# A two-helix minibinder against a Flavobacteriales DUF1573 protein

The binder covers a surface built mostly from loops, where prolines and other nonpolar side chains lie among acidic ones, and also reaches the target's hydrophobic N-terminal stretch. The target is a DUF1573 domain-containing protein from Flavobacteriales, possibly just one domain of it.

Target sequence: MKNIFSALLLTVCLISFATAQEVVNGPAISIDKTVHDYGTITQGANGACEFIVTNTGTEPLLITRCKGSCGCTVPKCDKDPIMPGATSSISVKYDTKRIGPINKSVTITSNATNEPTKVIRIKGKVEAADLGAKSGVPVKQPSTGAPTNK

Starting binder, 91 residues: DKEEEEEELLEEFLMLMRMEKRAMMKKMMRLMRTFALPVKEFKKSKKGKKKIKKFKKYMMKMMRKVMKQYLIKMRLMILAYKLMLFLIRLQ

Predicted starting complex, target first:
Amino acid sequence: MKNIFSALLLTVCLISFATAQEVVNGPAISIDKTVHDYGTITQGANGACEFIVTNTGTEPLLITRCKGSCGCTVPKCDKDPIMPGATSSISVKYDTKRIGPINKSVTITSNATNEPTKVIRIKGKVEAADLGAKSGVPVKQPSTGAPTNK
Amino acid sequence: DKEEEEEELLEEFLMLMRMEKRAMMKKMMRLMRTFALPVKEFKKSKKGKKKIKKFKKYMMKMMRKVMKQYLIKMRLMILAYKLMLFLIRLQ
């Protein structure tokens, strides 16, 4: 008698498992990387990078907001729905006219149930153009950088 | 004895039914919220309007699927309950 009861309970559980095929309920956001490292780049270099967003959930993923931490970091997110299993790209462009370290973030807001707010980062360093270090063309005037001259 | 077993079975069954209904309602509410989202509020092109229509159609299909799956699961749970009740009464 108890064995029959247990067998029926197991049968019901197995039926429930057979009908439950979804791993993650709702929209789910996954990004190929959380940090993009430009390394060291010269002033004026291509400051664009790309993050690949995958909807690993079972419902359409909608990105409702993409905002950079500064005006120098401009994200572009596709506002179209990302279907389950599909991917989209987030383009991020940094203003490489700005010399110095890069340490900026982009906040991505979506209807994802796993991470409704996700932060990605860019890092690196922009160095001045190397006009006088290695050239067959004469450098007109190496400046000492003294603002008091002159 | 038997009456106590029947009461415990009914209570457990009703609890499981309520849990499944709540889970279905939660998922349905999420789908309805996504359906109502202002998905890219304006695409002036014919292509953008077609994408929105296709998306809304897909969302309606998903909501129907959730309801269908819930109803099937409820019928299976009711059948299992009836079978377990029959076995208790048989002993």

At the start, the binder's Lys27, Arg30 and Lys51 form salt bridges with the target's Glu22, Glu59 and Asp80, respectively. Its second helix lays Phe55, Tyr58, Met59 and Met62 around target Pro60. Structures and outcomes alike are computed, and no experiment has checked them. Each variant is compared with the parent, the best design up to that point.

## E41M

Predicted affinity rises with E41M. Glu41, on the binder's first helix, has no stable partner, whereas methionine rests against target Leu62 and Lys79 in a shifted pose. A flexible nonpolar chain probably suits the leucine and the lysine's hydrocarbon stem better than a carboxylate does. This variant becomes the parent.

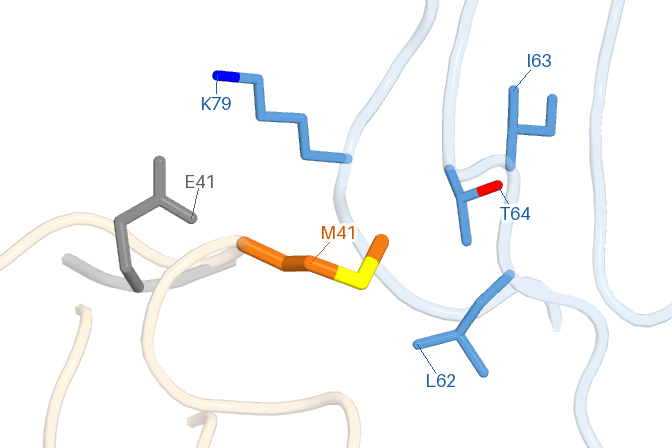
E41M near target Leu62, Thr64 and Lys79, with the old side chain gray, the new one orange and target residues blue. Dashes in these pictures mark polar contacts in a single prediction; the text follows the consensus of the predictions, so the two can differ.

## R30N

R30N is predicted to diminish binding sharply. Arg30, on the first helix, lies against target Gly26, Glu59 and Thr113 and forms a salt bridge with the glutamate. With asparagine, the model cannot place the binder reliably, plausibly because this short, neutral residue has neither the reach nor the charge. Arg30 stays.

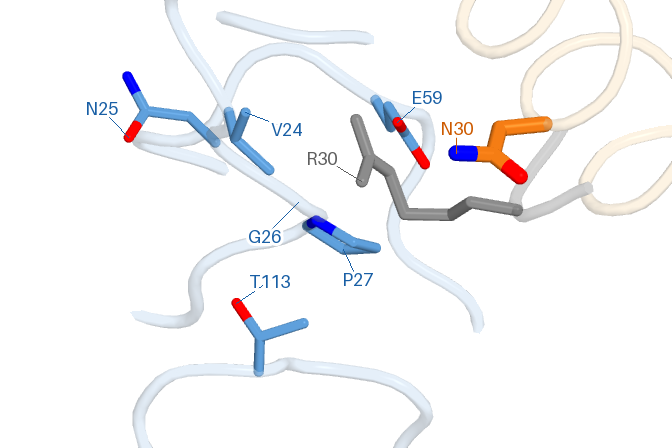
R30N with target Gly26, Pro27, Glu59 and Thr113.

## E8M, Y58R and M84N

Together, E8M, Y58R and M84N come out behind in the prediction. Binder position 8 has no lasting contact either way. On the second helix, Tyr58 touches target Pro60 and Met83, while arginine keeps only Met83. Asn84 gives up methionine's contact with target Leu9, and the pose moves. Lost nonpolar contact may explain the decline, but no single swap can be blamed, and none is kept.

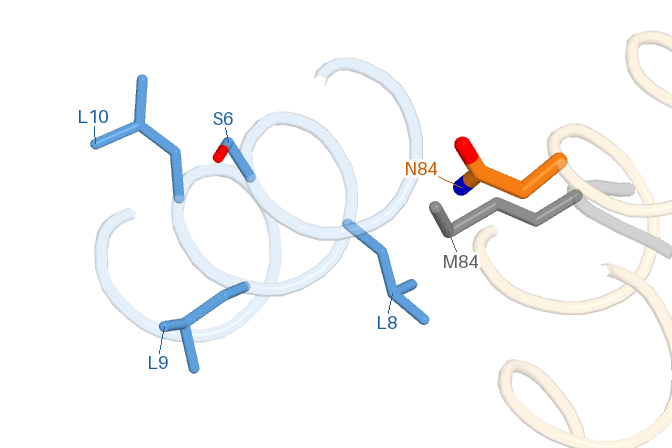
M84N near target Leu8, Leu9 and Leu10.

## F55L

F55L is computed to be strongly unfavorable. The binder's Phe55 spans target Pro60, Leu62, Pro81 and Met83, and with leucine no dependable binding arrangement emerges. Hydrophobicity alone seems insufficient here, as a broad, flat ring can cover prolines in a way that a smaller branched chain cannot. The parent keeps Phe55.

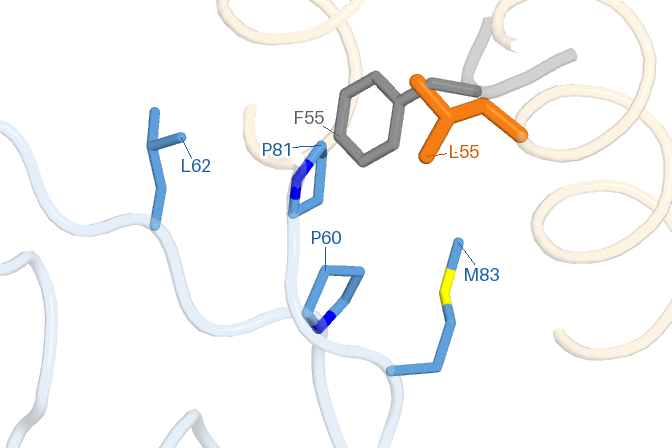
F55L among target Pro60, Leu62, Pro81 and Met83.

## E12D, L31V and F42L

Predicted affinity falls steeply with E12D, L31V and F42L. In the parent's first helix, Glu12 grazes target Leu10, Leu31 leans on Glu59, and Phe42 meets Asp80 and Pro81. The variant's placement is too uncertain to assign contacts. Each swap shrinks a side chain, which may loosen the fit, but their effects cannot be separated. All are dropped.

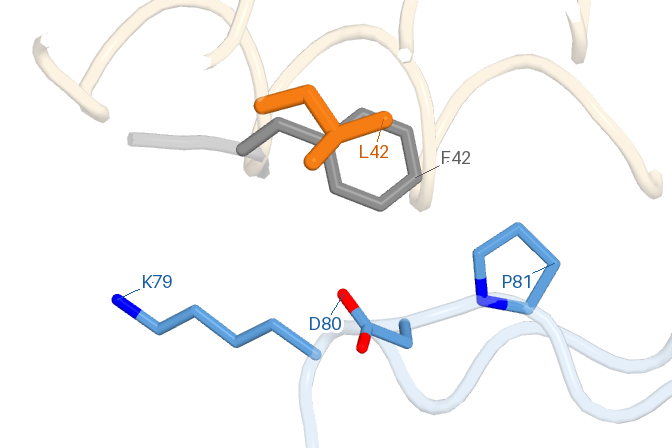
F42L beside target Lys79, Asp80 and Pro81, with the variant overlaid on the parent's pose.

## E5G

E5G leaves predicted affinity essentially unchanged. The binder's Glu5 touches target Lys2, and glycine loses that contact, suggesting that it contributes little. The swap is not adopted.

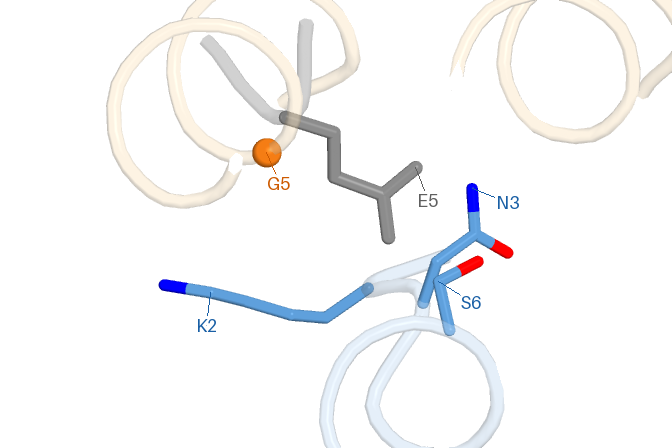
E5G near target Lys2, Asn3 and Ser6.

## E12K

The charge reversal E12K is computed to be neutral. Binder Glu12 only brushes target Leu10, and lysine finds no consistent partner, so charge here appears unimportant. The parent stands.

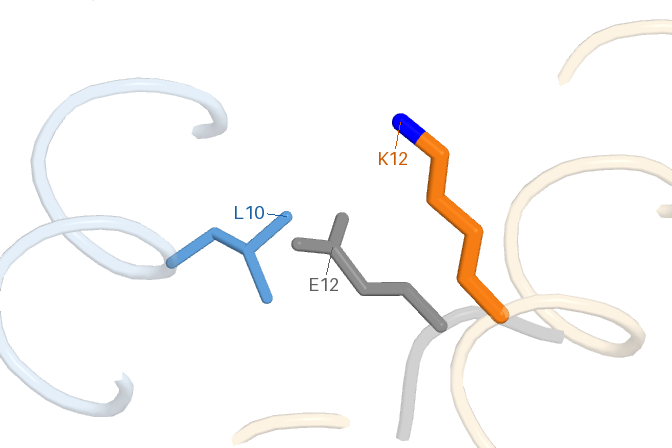
E12K beside target Leu10.

## I88F

I88F comes out level in the prediction. Near the end of the binder's second helix, Ile88 makes no persistent contact, while phenylalanine reaches target Met1. A contact with a probably mobile chain end may be worth little, and the swap is set aside.

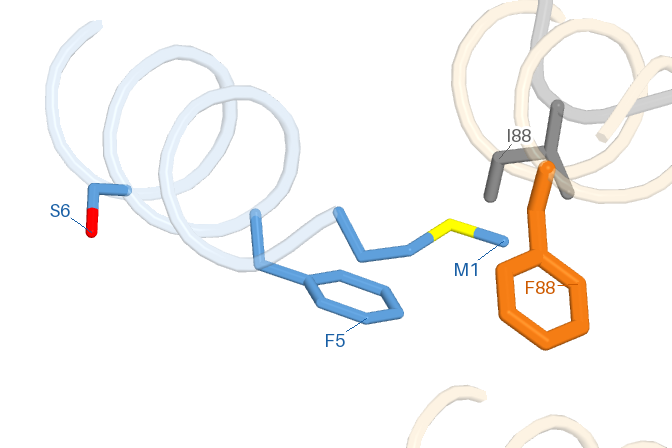
I88F near target Met1, Phe5 and Ser6.

## L16I

Predicted binding holds steady with L16I. The binder's Leu16 skims target Leu10 and isoleucine does not, a marginal difference that fits the result. Leu16 remains.

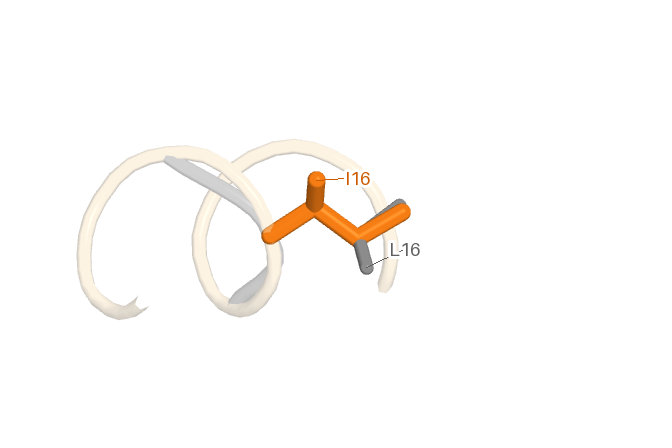
L16I, with the parent overlaid on the new pose and no target residue close enough to draw.

## F42H, K43Y and M84H

F42H, K43Y and M84H together make no appreciable difference to predicted affinity. Binder His42 trades phenylalanine's contacts with target Asp80 and Pro81 for a hydrogen bond to Asp80, and loop position 43 stays unengaged. His84 leaves target Leu9 for Ala7 and Leu8, hydrogen bonding to the Ala7 backbone. Meanwhile, binder Met41 loses target Leu62. Gains and losses may cancel, and the set is not carried forward.

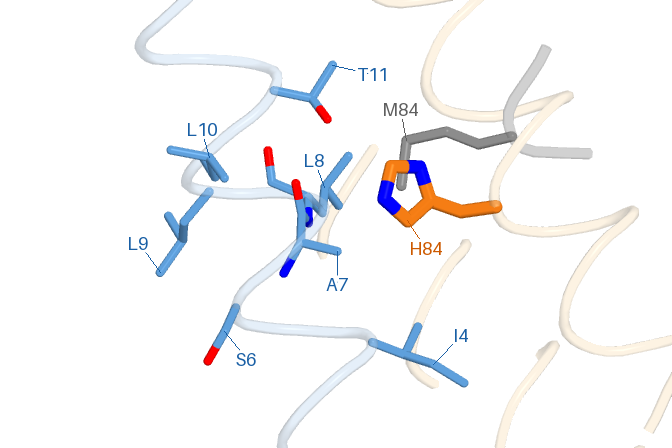
M84H near target Ala7, Leu8 and Leu9.

## P38F

P38F is predicted to boost binding. Pro38, in the binder's first helix, has no regular target contact, whereas phenylalanine settles against target Leu62 and Pro81. As the pose adjusts, binder Thr34 gains Leu62 and Phe55 loses it, Phe42 moves from Pro81 to Lys79, and Lys73 reaches target Thr19. The ring likely covers the nonpolar patch better, and removing proline may also steady the helix. This is the new parent.

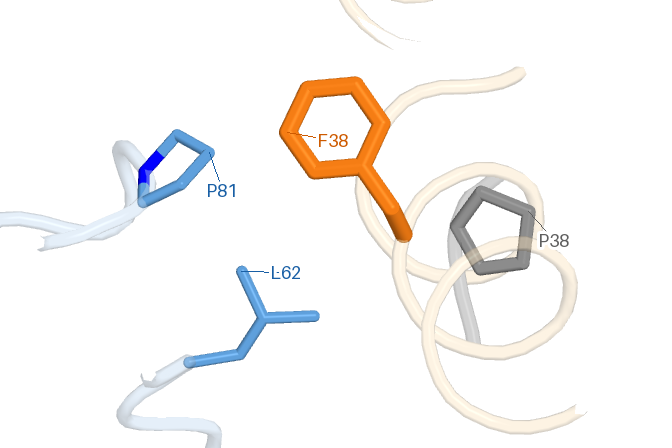
P38F with target Leu62 and Pro81.

## M84H

On its own, M84H is computed to have no real effect. The binder's Met84 touches target Leu9, and histidine touches Ala7 instead, apparently an even trade. Met84 is retained.

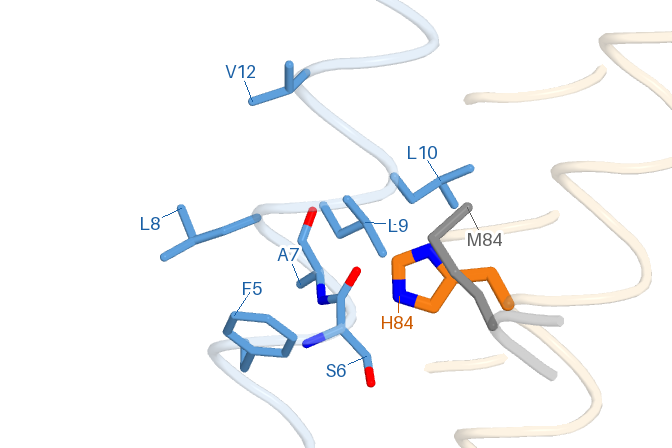
M84H alongside target Ala7, Leu8, Leu9 and Val12.

## E5A, F42W and K73R

The combination of E5A, F42W and K73R comes out ahead in the prediction. Binder position 5 is now out of contact with either residue. Trp42 keeps phenylalanine's contact with target Lys79 and adds a hydrogen bond to its backbone, something an indole NH allows and a phenyl ring does not. On the second helix, Arg73 exchanges lysine's contact with target Thr19 for glancing ones with Ala18 and Glu22. The salt bridge from binder Lys27 to Glu22 also returns. Tryptophan is a plausible contributor, though its effect is not isolated. All three swaps enter the parent.

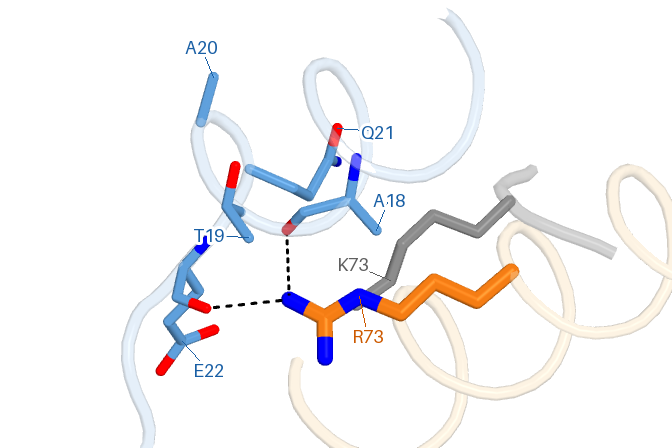
K73R near target Ala18, Thr19 and Glu22.

## K27Y, T34S and F55L

K27Y, T34S and F55L are computed to be highly unfavorable as a set, leaving no trustworthy model of the complex. In the parent, Lys27 pairs with target Glu22, Thr34 touches Leu62 and hydrogen bonds to Asn111, and Phe55 covers Pro60, Pro81 and Met83. F55L alone caused a similar predicted collapse earlier and could suffice here, so little can be said about the other swaps. The variant is discarded.

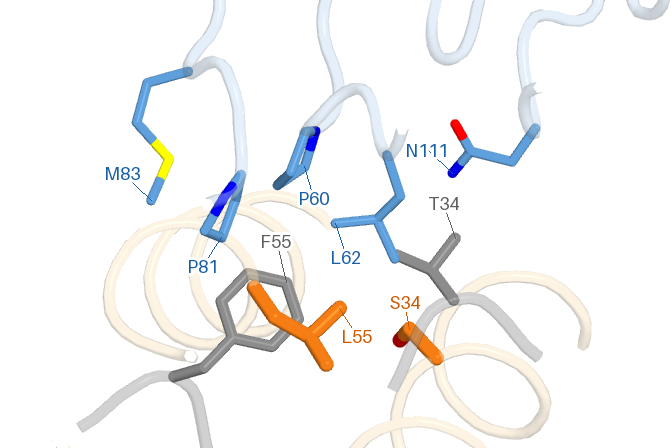
F55L and T34S near target Pro60, Leu62, Pro81, Met83 and Asn111, with the variant overlaid on the parent's pose.

## I72M

Predicted affinity stays about the same with I72M. Neither side chain engages the target from this spot on the second helix. The bridge between binder Lys27 and target Glu22 disappears without evident cost. The parent is unchanged.

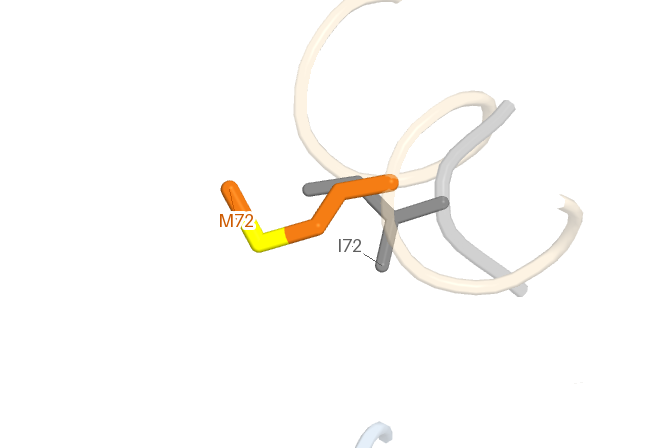
I72M, with no target residue near enough to show.

## A5E

The reversion A5E ties with the parent in the prediction. Neither residue holds a target contact, and binder Lys27 again loses its salt bridge. This suggests that the earlier three-swap gain came from F42W, K73R or both. Ala5 stays.

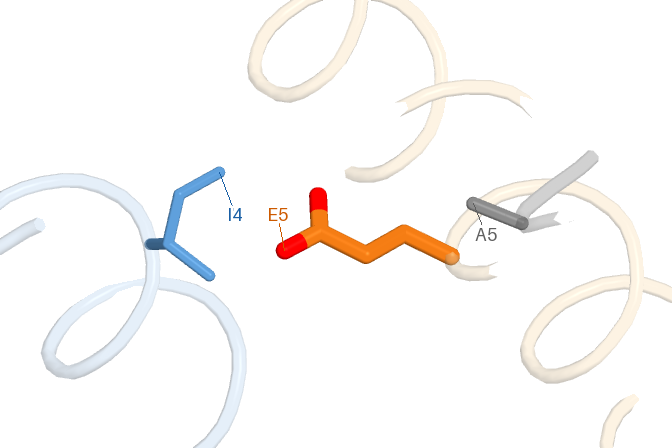
A5E near target Ile4.

## R30H

R30H falls far behind in the prediction. Binder His30 touches target Pro27 and Thr113 and hydrogen bonds to Glu59, but arginine's salt bridge to that glutamate is gone. Histidine is shorter and mostly uncharged, so this result, like the one with asparagine, points to a need for a long, positive side chain. Arg30 is kept.

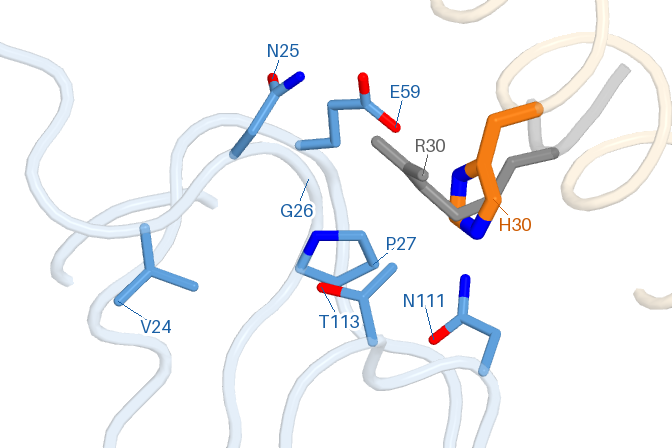
R30H with target Pro27, Glu59, Asn111 and Thr113.

## What the target wants from a binder

The best design carries E5A, P38F, E41M, F42W and K73R. It comes out far ahead of the start in the prediction, with a confidently modelled interface.

Final binder: DKEEAEEELLEEFLMLMRMEKRAMMKKMMRLMRTFALFVKMWKKSKKGKKKIKKFKKYMMKMMRKVMKQYLIRMRLMILAYKLMLFLIRLQ

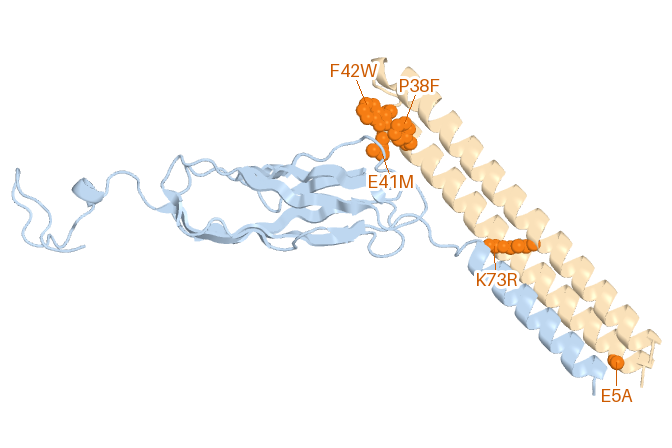
The final complex, with the target pale blue, the binder pale orange and the changed side chains as orange spheres.

The predictions favor broad nonpolar coverage of the target's Pro60, Leu62, Pro81 and Met83. On the binder, that means aromatic rings at 38 and 55 and methionine at 41, which also reaches target Thr64 and Lys79. Binder Leu37, Tyr58, Met59 and Met62 extend this coverage, though none is varied alone. Tryptophan at 42 fits well, with its hydrogen bond to the target's Lys79 backbone, but shares its credit with Arg73.

Among polar contacts, the clearest predicted preference is arginine at binder position 30, opposite target Glu59. Binder Thr34 and Lys51 keep their links to target Asn111 and Asp80, with their individual worth untested, while the Lys27 salt bridge appears dispensable.

The predictions argue against shorter, neutral residues at binder position 30 and against leucine at 55. They also show little return from single swaps at 5, 12, 16, 72, 84 and 88, which face the target's N-terminal stretch or make no contact.